# Designing a nanobody against a Clostridium DUF3783 domain-containing protein

Target sequence: MENKSQVLIYGFTNDEISQIKETFNESKIPSILTLSESMAKMKINDIMEGKENLTDDTKLPDEKLVLFNNVSDKKIEKVIPAVIKISNKKPIFAVVTPVSINWSLKYLIEHMIDERSWYLKNNKK

Starting nanobody, numbered sequentially along the chain: QVQLVESGGALVQPGGSLRLSCAASGFTSDILLMRWYRQAPGKEREWVAGMNSFLGRISYEDSVKGRFTISRDDARNTVYLQMNSLKPEDTAVYYCNVFSDDEYWGQGTQVTVSS

Predicted structure:
Amino acid sequence: MENKSQVLIYGFTNDEISQIKETFNESKIPSILTLSESMAKMKINDIMEGKENLTDDTKLPDEKLVLFNNVSDKKIEKVIPAVIKISNKKPIFAVVTPVSINWSLKYLIEHMIDERSWYLKNNKK
Amino acid sequence: QVQLVESGGALVQPGGSLRLSCAASGFTSDILLMRWYRQAPGKEREWVAGMNSFLGRISYEDSVKGRFTISRDDARNTVYLQMNSLKPEDTAVYYCNVFSDDEYWGQGTQVTVSS
């Protein structure tokens, strides 16, 4: 089973998406999937497989997300600064794992927000 | 004024060890990425290792895995690169790189691995 390199992005404007796609193409990341709030209840795995289970009754936090699947650390390290320069606010960055692949988009975003808060609290003196 | 100061570069024999330091000062925003790059004569600068607070990860270029270790001393606001089992192909100028609101580079420190 091939686990192809792809990146899922959420919460960017159309102009930002165009710039991100150019950046990722230059870094040889071949697949970018634009997510929408209608995918909030879908599992990450189902989204990546192209399944549809759209909803209009679930809200997502007002955040930007860049989610890497099977992207090398070298490529990730290169593209993160570029995406931050494109964006009007700092996105959440995450990788797909054997655990998170089974999370819904909503749960993943909320988990990352909680994890960011925990990290800030534990790094303060 | 943002400043990155590398130190610890030296001439060492193959199989030896060396510890590089990068002292960071003057940052008003959180430091989000801390990396080491290197540039050998006649080659492009290449990424070696990084600490990534966005992903909560430490990562290494394949050729240095198991030999190099990146670490951070929060009290001194310093990042280190411990280099073990050094090989002649590790000879390069090593650069500290930090990303906060912008990308910053140190001046570099020379590591030479030669018998």

All structures and binding effects described here are computed predictions rather than measurements.

## Candidate 1

Binder Phe99, in CDR3, rests on the target's helical Pro81 and Ile84 and is mutated to Val. The predicted interaction benefits greatly, making this the current lead.

Val99 retains only Pro81, but the nanobody shifts: its Ser29 and Asp30 engage target Lys90, while its Arg35 loses a salt bridge to target Glu77. The gain may owe more to repositioning than to valine's own contacts.

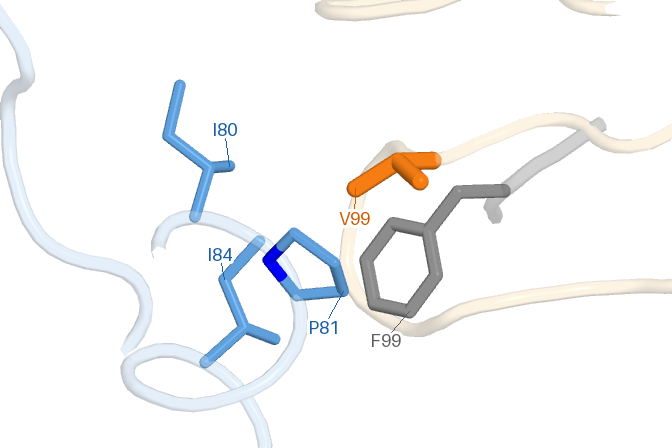
Phe99 to Val beside target Pro81 and Ile84, with old side chains gray, new ones orange and target residues blue. Dashes in these pictures mark polar contacts in a single prediction; a bond that most other predictions lack is treated as absent in the text.

## Candidate 2

The binder takes Arg35 to Tyr in CDR1, with Asn52 to Tyr and Phe54 to Leu in CDR2. The first two originals hydrogen-bond to target Glu77; Phe54 contacts target Ile80, Phe93 and Ala94. This candidate likely ranks far below the current lead.

No reliable binding arrangement emerges. Two added rings may crowd Glu77, though the mutations cannot be separated.

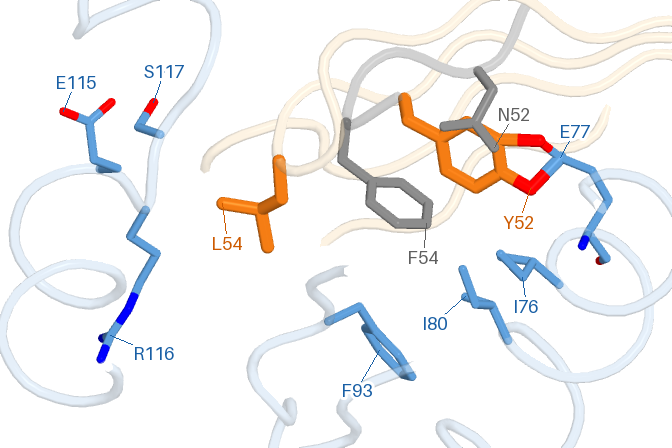
Phe54 to Leu and Asn52 to Tyr near target Glu77, Ile80 and Phe93.

## Candidate 3

The binder mutations are Ser53 to Glu, Phe54 to Ile and Val99 to Phe. Ser53 has no steady partner, Phe54 covers target Ile80, Phe93 and Ala94, and Val99 touches target Pro81. The complex shows improved predicted binding, and all three carry forward.

The nanobody shifts again, giving up Lys90 but restoring Arg35's salt bridge. Glu53 remains unpaired, Ile54 keeps Phe93, and Phe99 regains Ile84. The preferred size at 99 apparently depends on the surrounding residues.

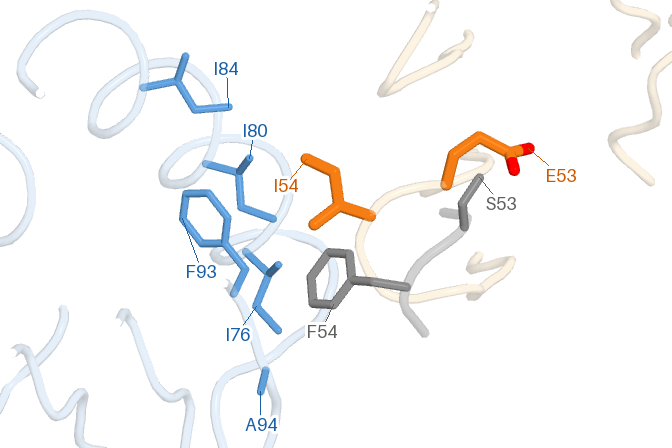
Phe54 to Ile and Ser53 to Glu near target Ile80 and Phe93.

## Candidate 4

The binder receives Leu32 to Asp in CDR1, plus Gly50 to Tyr and Gly56 to Tyr in CDR2. Leu32 grazes target Ile84 and Lys90, Gly50 grazes target Glu77, and Gly56 has no steady contact. The variant is predicted to lower affinity sharply.

Asp32 pairs with Lys90, Tyr56 meets target Tyr119, and Tyr50 presses against Glu77, where binder Arg35 loses its packing. These mostly added contacts do not explain the decline.

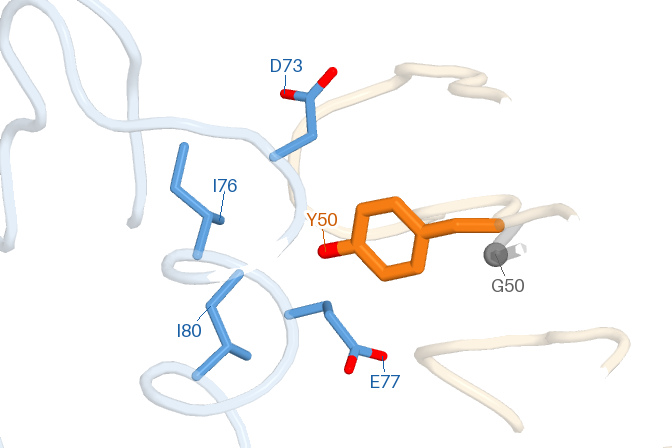
Gly50 to Tyr near target Asp73 and Glu77.

## Candidate 5

Binder Ile54, lying against Phe93 on a target strand, becomes Leu. The modelled interaction is essentially unaffected, so the current lead stays.

Leu54 adds target Ile80 just as binder Leu55 releases it, suggesting an even trade between hydrophobic neighbours.

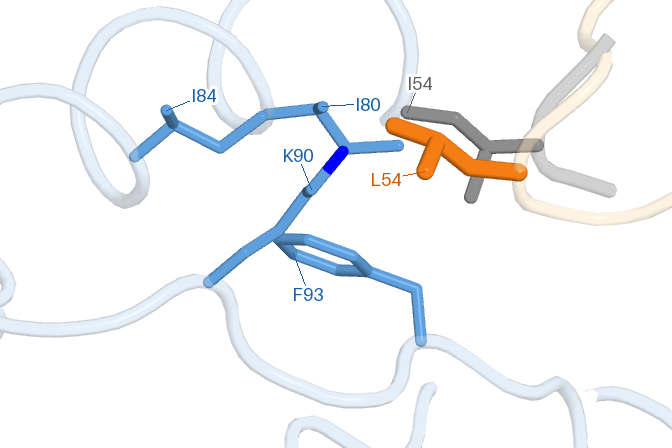
Ile54 to Leu near target Ile80 and Phe93.

## Candidate 6

The binder mutations are Leu32 to Arg, Leu33 to Arg, Gly50 to Ala and Phe99 to Ile. Leu33 and Phe99 share target Pro81, Phe99 also covers target Ile84, and Leu32 and Gly50 make only glancing contacts. The candidate is expected to bind far less well than the current lead.

Its placement is uncertain. Arginines plausibly suit neither the nonpolar Pro81 surface nor the positive Lys90.

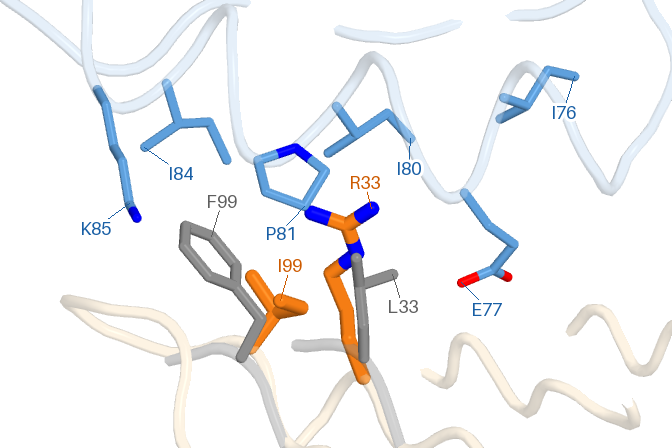
Leu33 to Arg and Phe99 to Ile, overlaid on the earlier complex near target Pro81 and Ile84.

## Candidate 7

Binder Gly50, at the fringe of target Glu77, is the only residue changed, again to Tyr. Predicted binding is severely impaired.

The complex has no dependable geometry. Tyr50 is probably too bulky here, and could by itself account for candidate 4.

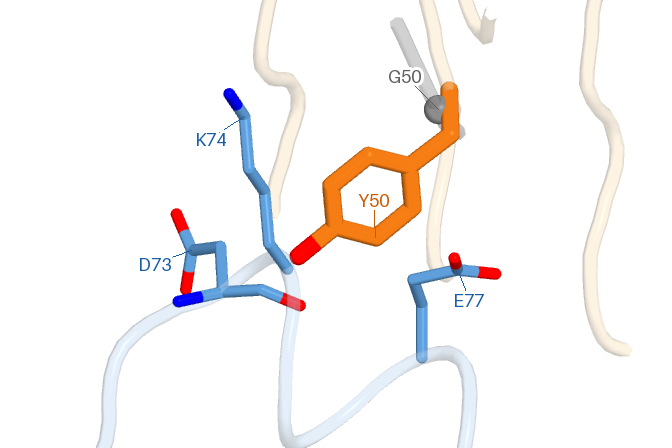
Gly50 to Tyr near target Asp73, Lys74 and Glu77.

## Candidate 8

The binder combines Leu32 to Asp, Ile54 to Leu, Gly56 to Tyr and Ile58 to Thr. Leu32 brushes target Ile84 and Lys90, Ile54 touches target Phe93, and the other two lack steady partners. The set is predicted to enhance affinity and becomes the current lead.

Asp32 forms a salt bridge with Lys90, Leu54 keeps Phe93, and Thr58 stays unengaged. Tyr56 lies against the target's helical Glu115 and Tyr119, and binder Glu53 now hydrogen-bonds to Tyr119. Without Tyr50, the charge pair and broader footprint seem to pay off, though neither is tested alone.

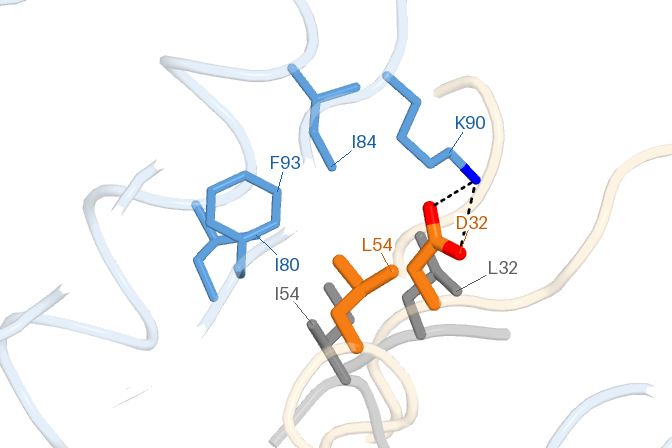
Ile54 to Leu and Leu32 to Asp near target Lys90 and Phe93.

## Candidate 9

Binder Asp32, Leu54 and Arg57 contact target Lys90, Phe93 and Asp73, respectively. The mutations are Asp32 to Glu, Leu54 to Lys and Arg57 to His. The predicted interaction suffers badly.

In a shifted complex, Glu32 still pairs with Lys90, Lys54 finds no steady partner, and His57 trades a salt bridge for hydrogen bonds to Asp73 and target Glu77. The new contacts apparently cannot replace the lost hydrophobic packing and charge pairing.

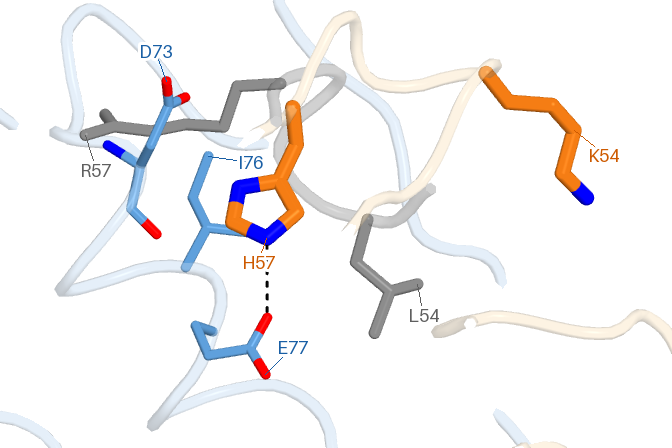
Arg57 to His and Leu54 to Lys near target Asp73 and Glu77, with the earlier binder superimposed on the new pose.

## Candidate 10

The binder takes Glu53 to Asp, Leu55 to Ile, Arg57 to Pro and Phe99 to Tyr. On the target, the originals contact Tyr119; Ile76 and the Phe93 to Val95 strand; Asp73; and Pro81, Ile84 and Lys85, respectively. This candidate likely falls far behind the current lead.

No trustworthy complex results. Proline removes a charge and may distort CDR2, but any of the four could contribute.

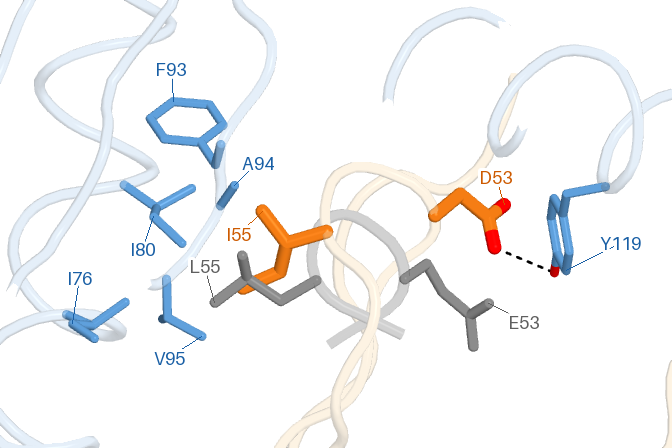
Leu55 to Ile and Glu53 to Asp near target Phe93, Val95 and Tyr119.

## Candidate 11

The binder mutations are Arg35 to Gln, Gly50 to Ser and, in CDR3, Glu103 to Asp. Arg35 holds target Glu77 through a salt bridge and a backbone hydrogen bond, Gly50 skims it, and Glu103 is unpaired. Modelled binding improves, and all three are kept.

Gln35 scarcely reaches Glu77, but Ser50 settles against it and binder Asn52 hydrogen-bonds to it. Asp103 gains a salt bridge with target Lys85. Small polar neighbours and a new charge pair together seem to outweigh the lost arginine.

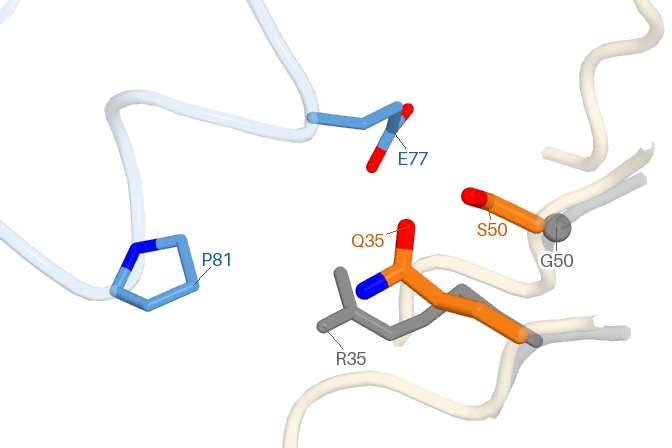
Arg35 to Gln and Gly50 to Ser near target Glu77 and Pro81.

## Candidate 12

The binder receives Glu53 to Phe, Phe99 to Ser and Asp102 to Glu. Glu53 hydrogen-bonds to target Tyr119, Phe99 spans target Pro81, Ile84 and Lys85, and Asp102 pairs with Lys85. The variant is classed as lowering predicted affinity.

Phe53 and Glu102 make no steady contacts, and Ser99 keeps only Pro81. These losses probably add up; preserving the charge at 102 does not preserve its salt bridge.

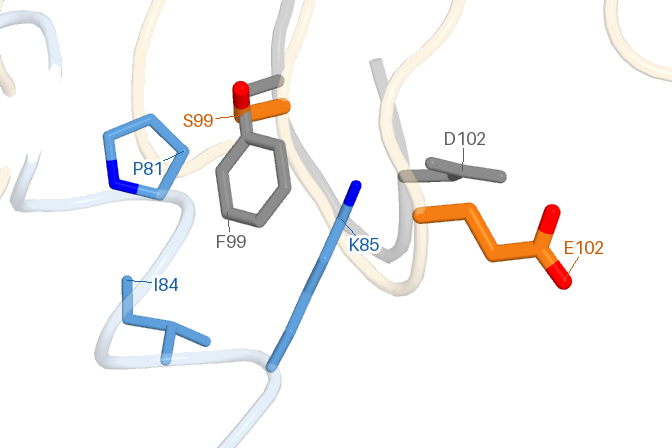
Phe99 to Ser and Asp102 to Glu near target Pro81, Ile84 and Lys85.

## Candidate 13

The binder mutations are Leu54 to Val, Leu55 to Lys, Phe99 to Val and Asp103 to Gly. Both leucines contact target Phe93, while Phe99 and Asp103 meet the target helix around Lys85. The computed interaction weakens greatly.

The nanobody cannot be placed reliably. Lys55 would bring charge into a hydrophobic patch, and Gly103 cannot form a salt bridge; both are plausible causes.

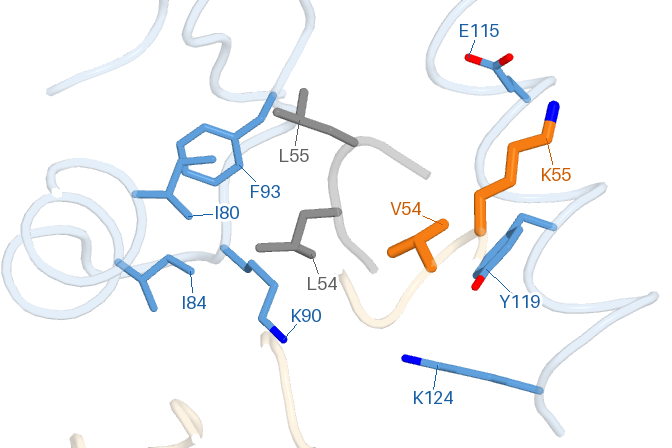
Leu55 to Lys and Leu54 to Val, overlaid on the earlier complex near target Ile80 and Phe93.

## Candidate 14

The binder takes Leu54 to Ile, Ser59 to Asp and Phe99 to Met. Leu54 touches target Phe93, CDR2's Ser59 contacts target Asp73 and Glu77, and Phe99 covers target Pro81, Ile84 and Lys85. The candidate likely ranks far beneath the current lead.

No clear docking emerges. Ile and Leu were interchangeable in candidate 5, so suspicion falls on Met99 or on Asp59, which would face two like charges.

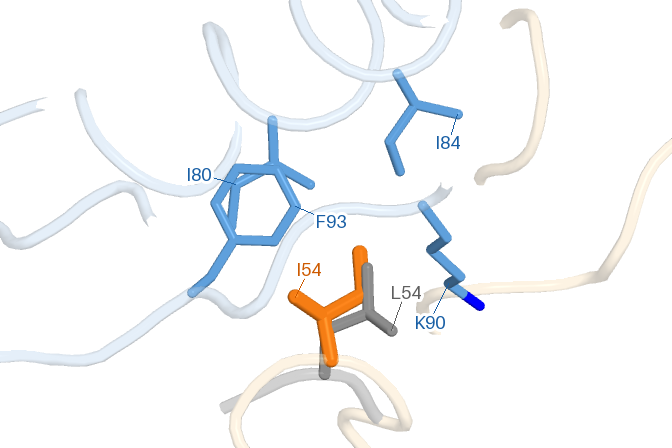
Leu54 to Ile near target Ile80 and Phe93.

## Candidate 15

The binder mutations are Arg57 to Asn, Ser59 to Arg and Phe99 to Asp. Arg57 forms salt bridges with target Asp73 and Glu77, Ser59 contacts both, and Phe99 lies over target Pro81 and Ile84. The complex shows greatly impaired predicted binding.

Its geometry is unresolved. Arg59 may not fit where serine did, and Asp99 would put charge against nonpolar side chains.

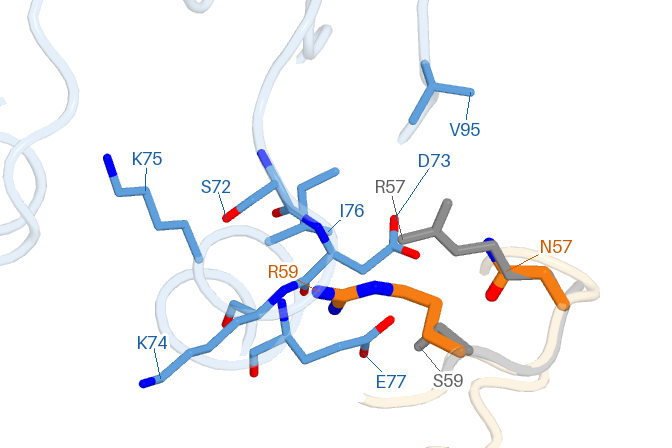
Ser59 to Arg and Arg57 to Asn, overlaid on the earlier complex near target Asp73 and Glu77.

## Candidate 16

The binder receives Asp32 to Ile, Leu55 to Met, Ser59 to Ile and Asp102 to Phe. The aspartates pair with target Lys90 and Lys85, Leu55 covers target Ile80 and Phe93 to Val95, and Ser59 hydrogen-bonds to target Glu77. The set is predicted to reduce affinity steeply.

Ile32 touches target Ile84, Met55 exchanges Ile80 and Val95 for target Ile76, Ile59 packs without hydrogen-bonding, and Phe102 is unengaged. Extra hydrophobicity seemingly cannot replace two salt bridges and a hydrogen bond.

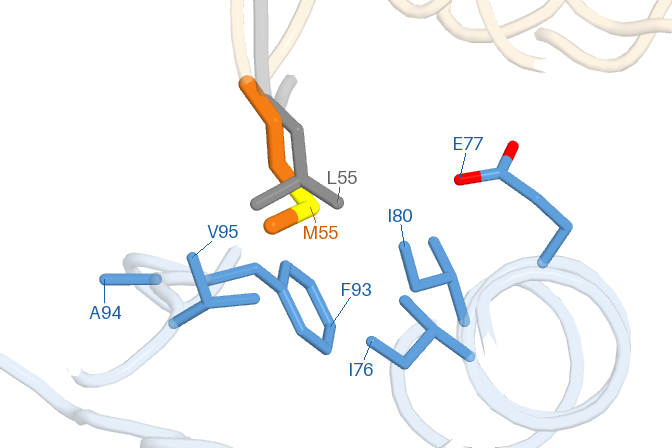
Leu55 to Met near target Ile76, Ile80 and Phe93.

## What this target wants

Candidate 11 is the best overall, with a confidently modelled interface and far better predicted binding than the starting nanobody.

Final sequence: QVQLVESGGALVQPGGSLRLSCAASGFTSDIDLMQWYRQAPGKEREWVASMNELLYRTSYEDSVKGRFTISRDDARNTVYLQMNSLKPEDTAVYYCNVFSDDDYWGQGTQVTVSS

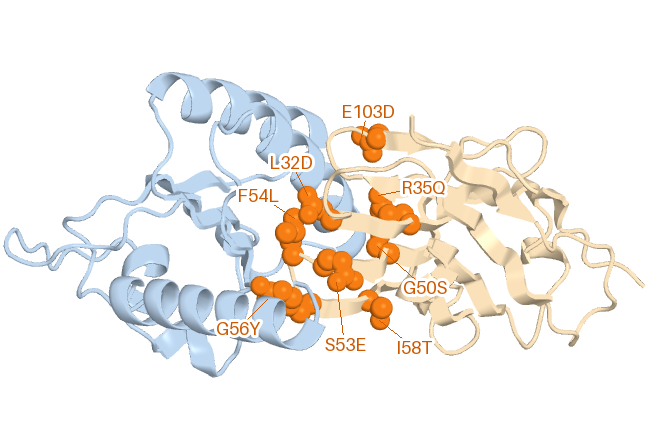
The final complex, with the target pale blue, the binder pale orange and side chains that differ from the start as orange spheres.

The predictions favor a hydrophobic centre. Binder Leu55 and Leu or Ile at 54 cover the patch around target Phe93, while binder Leu33 and Phe99 cover target Pro81. Binder Tyr56 and Glu53 extend the footprint to target Tyr119.

Around that centre, they favor complementary charges: binder Asp32 for target Lys90, Asp102 and Asp103 for target Lys85, and Arg57 for target Asp73 and Glu77. The small polar binder residues Ser50, Asn52 and Ser59 also attend Glu77, alongside framework Trp47.

The clearest thing to avoid is a bulky ring at binder position 50. Charges on the hydrophobic patches, an acid at 59 and nonpolar replacements for the paired aspartates also look unfavorable, although that evidence comes only from combined mutations.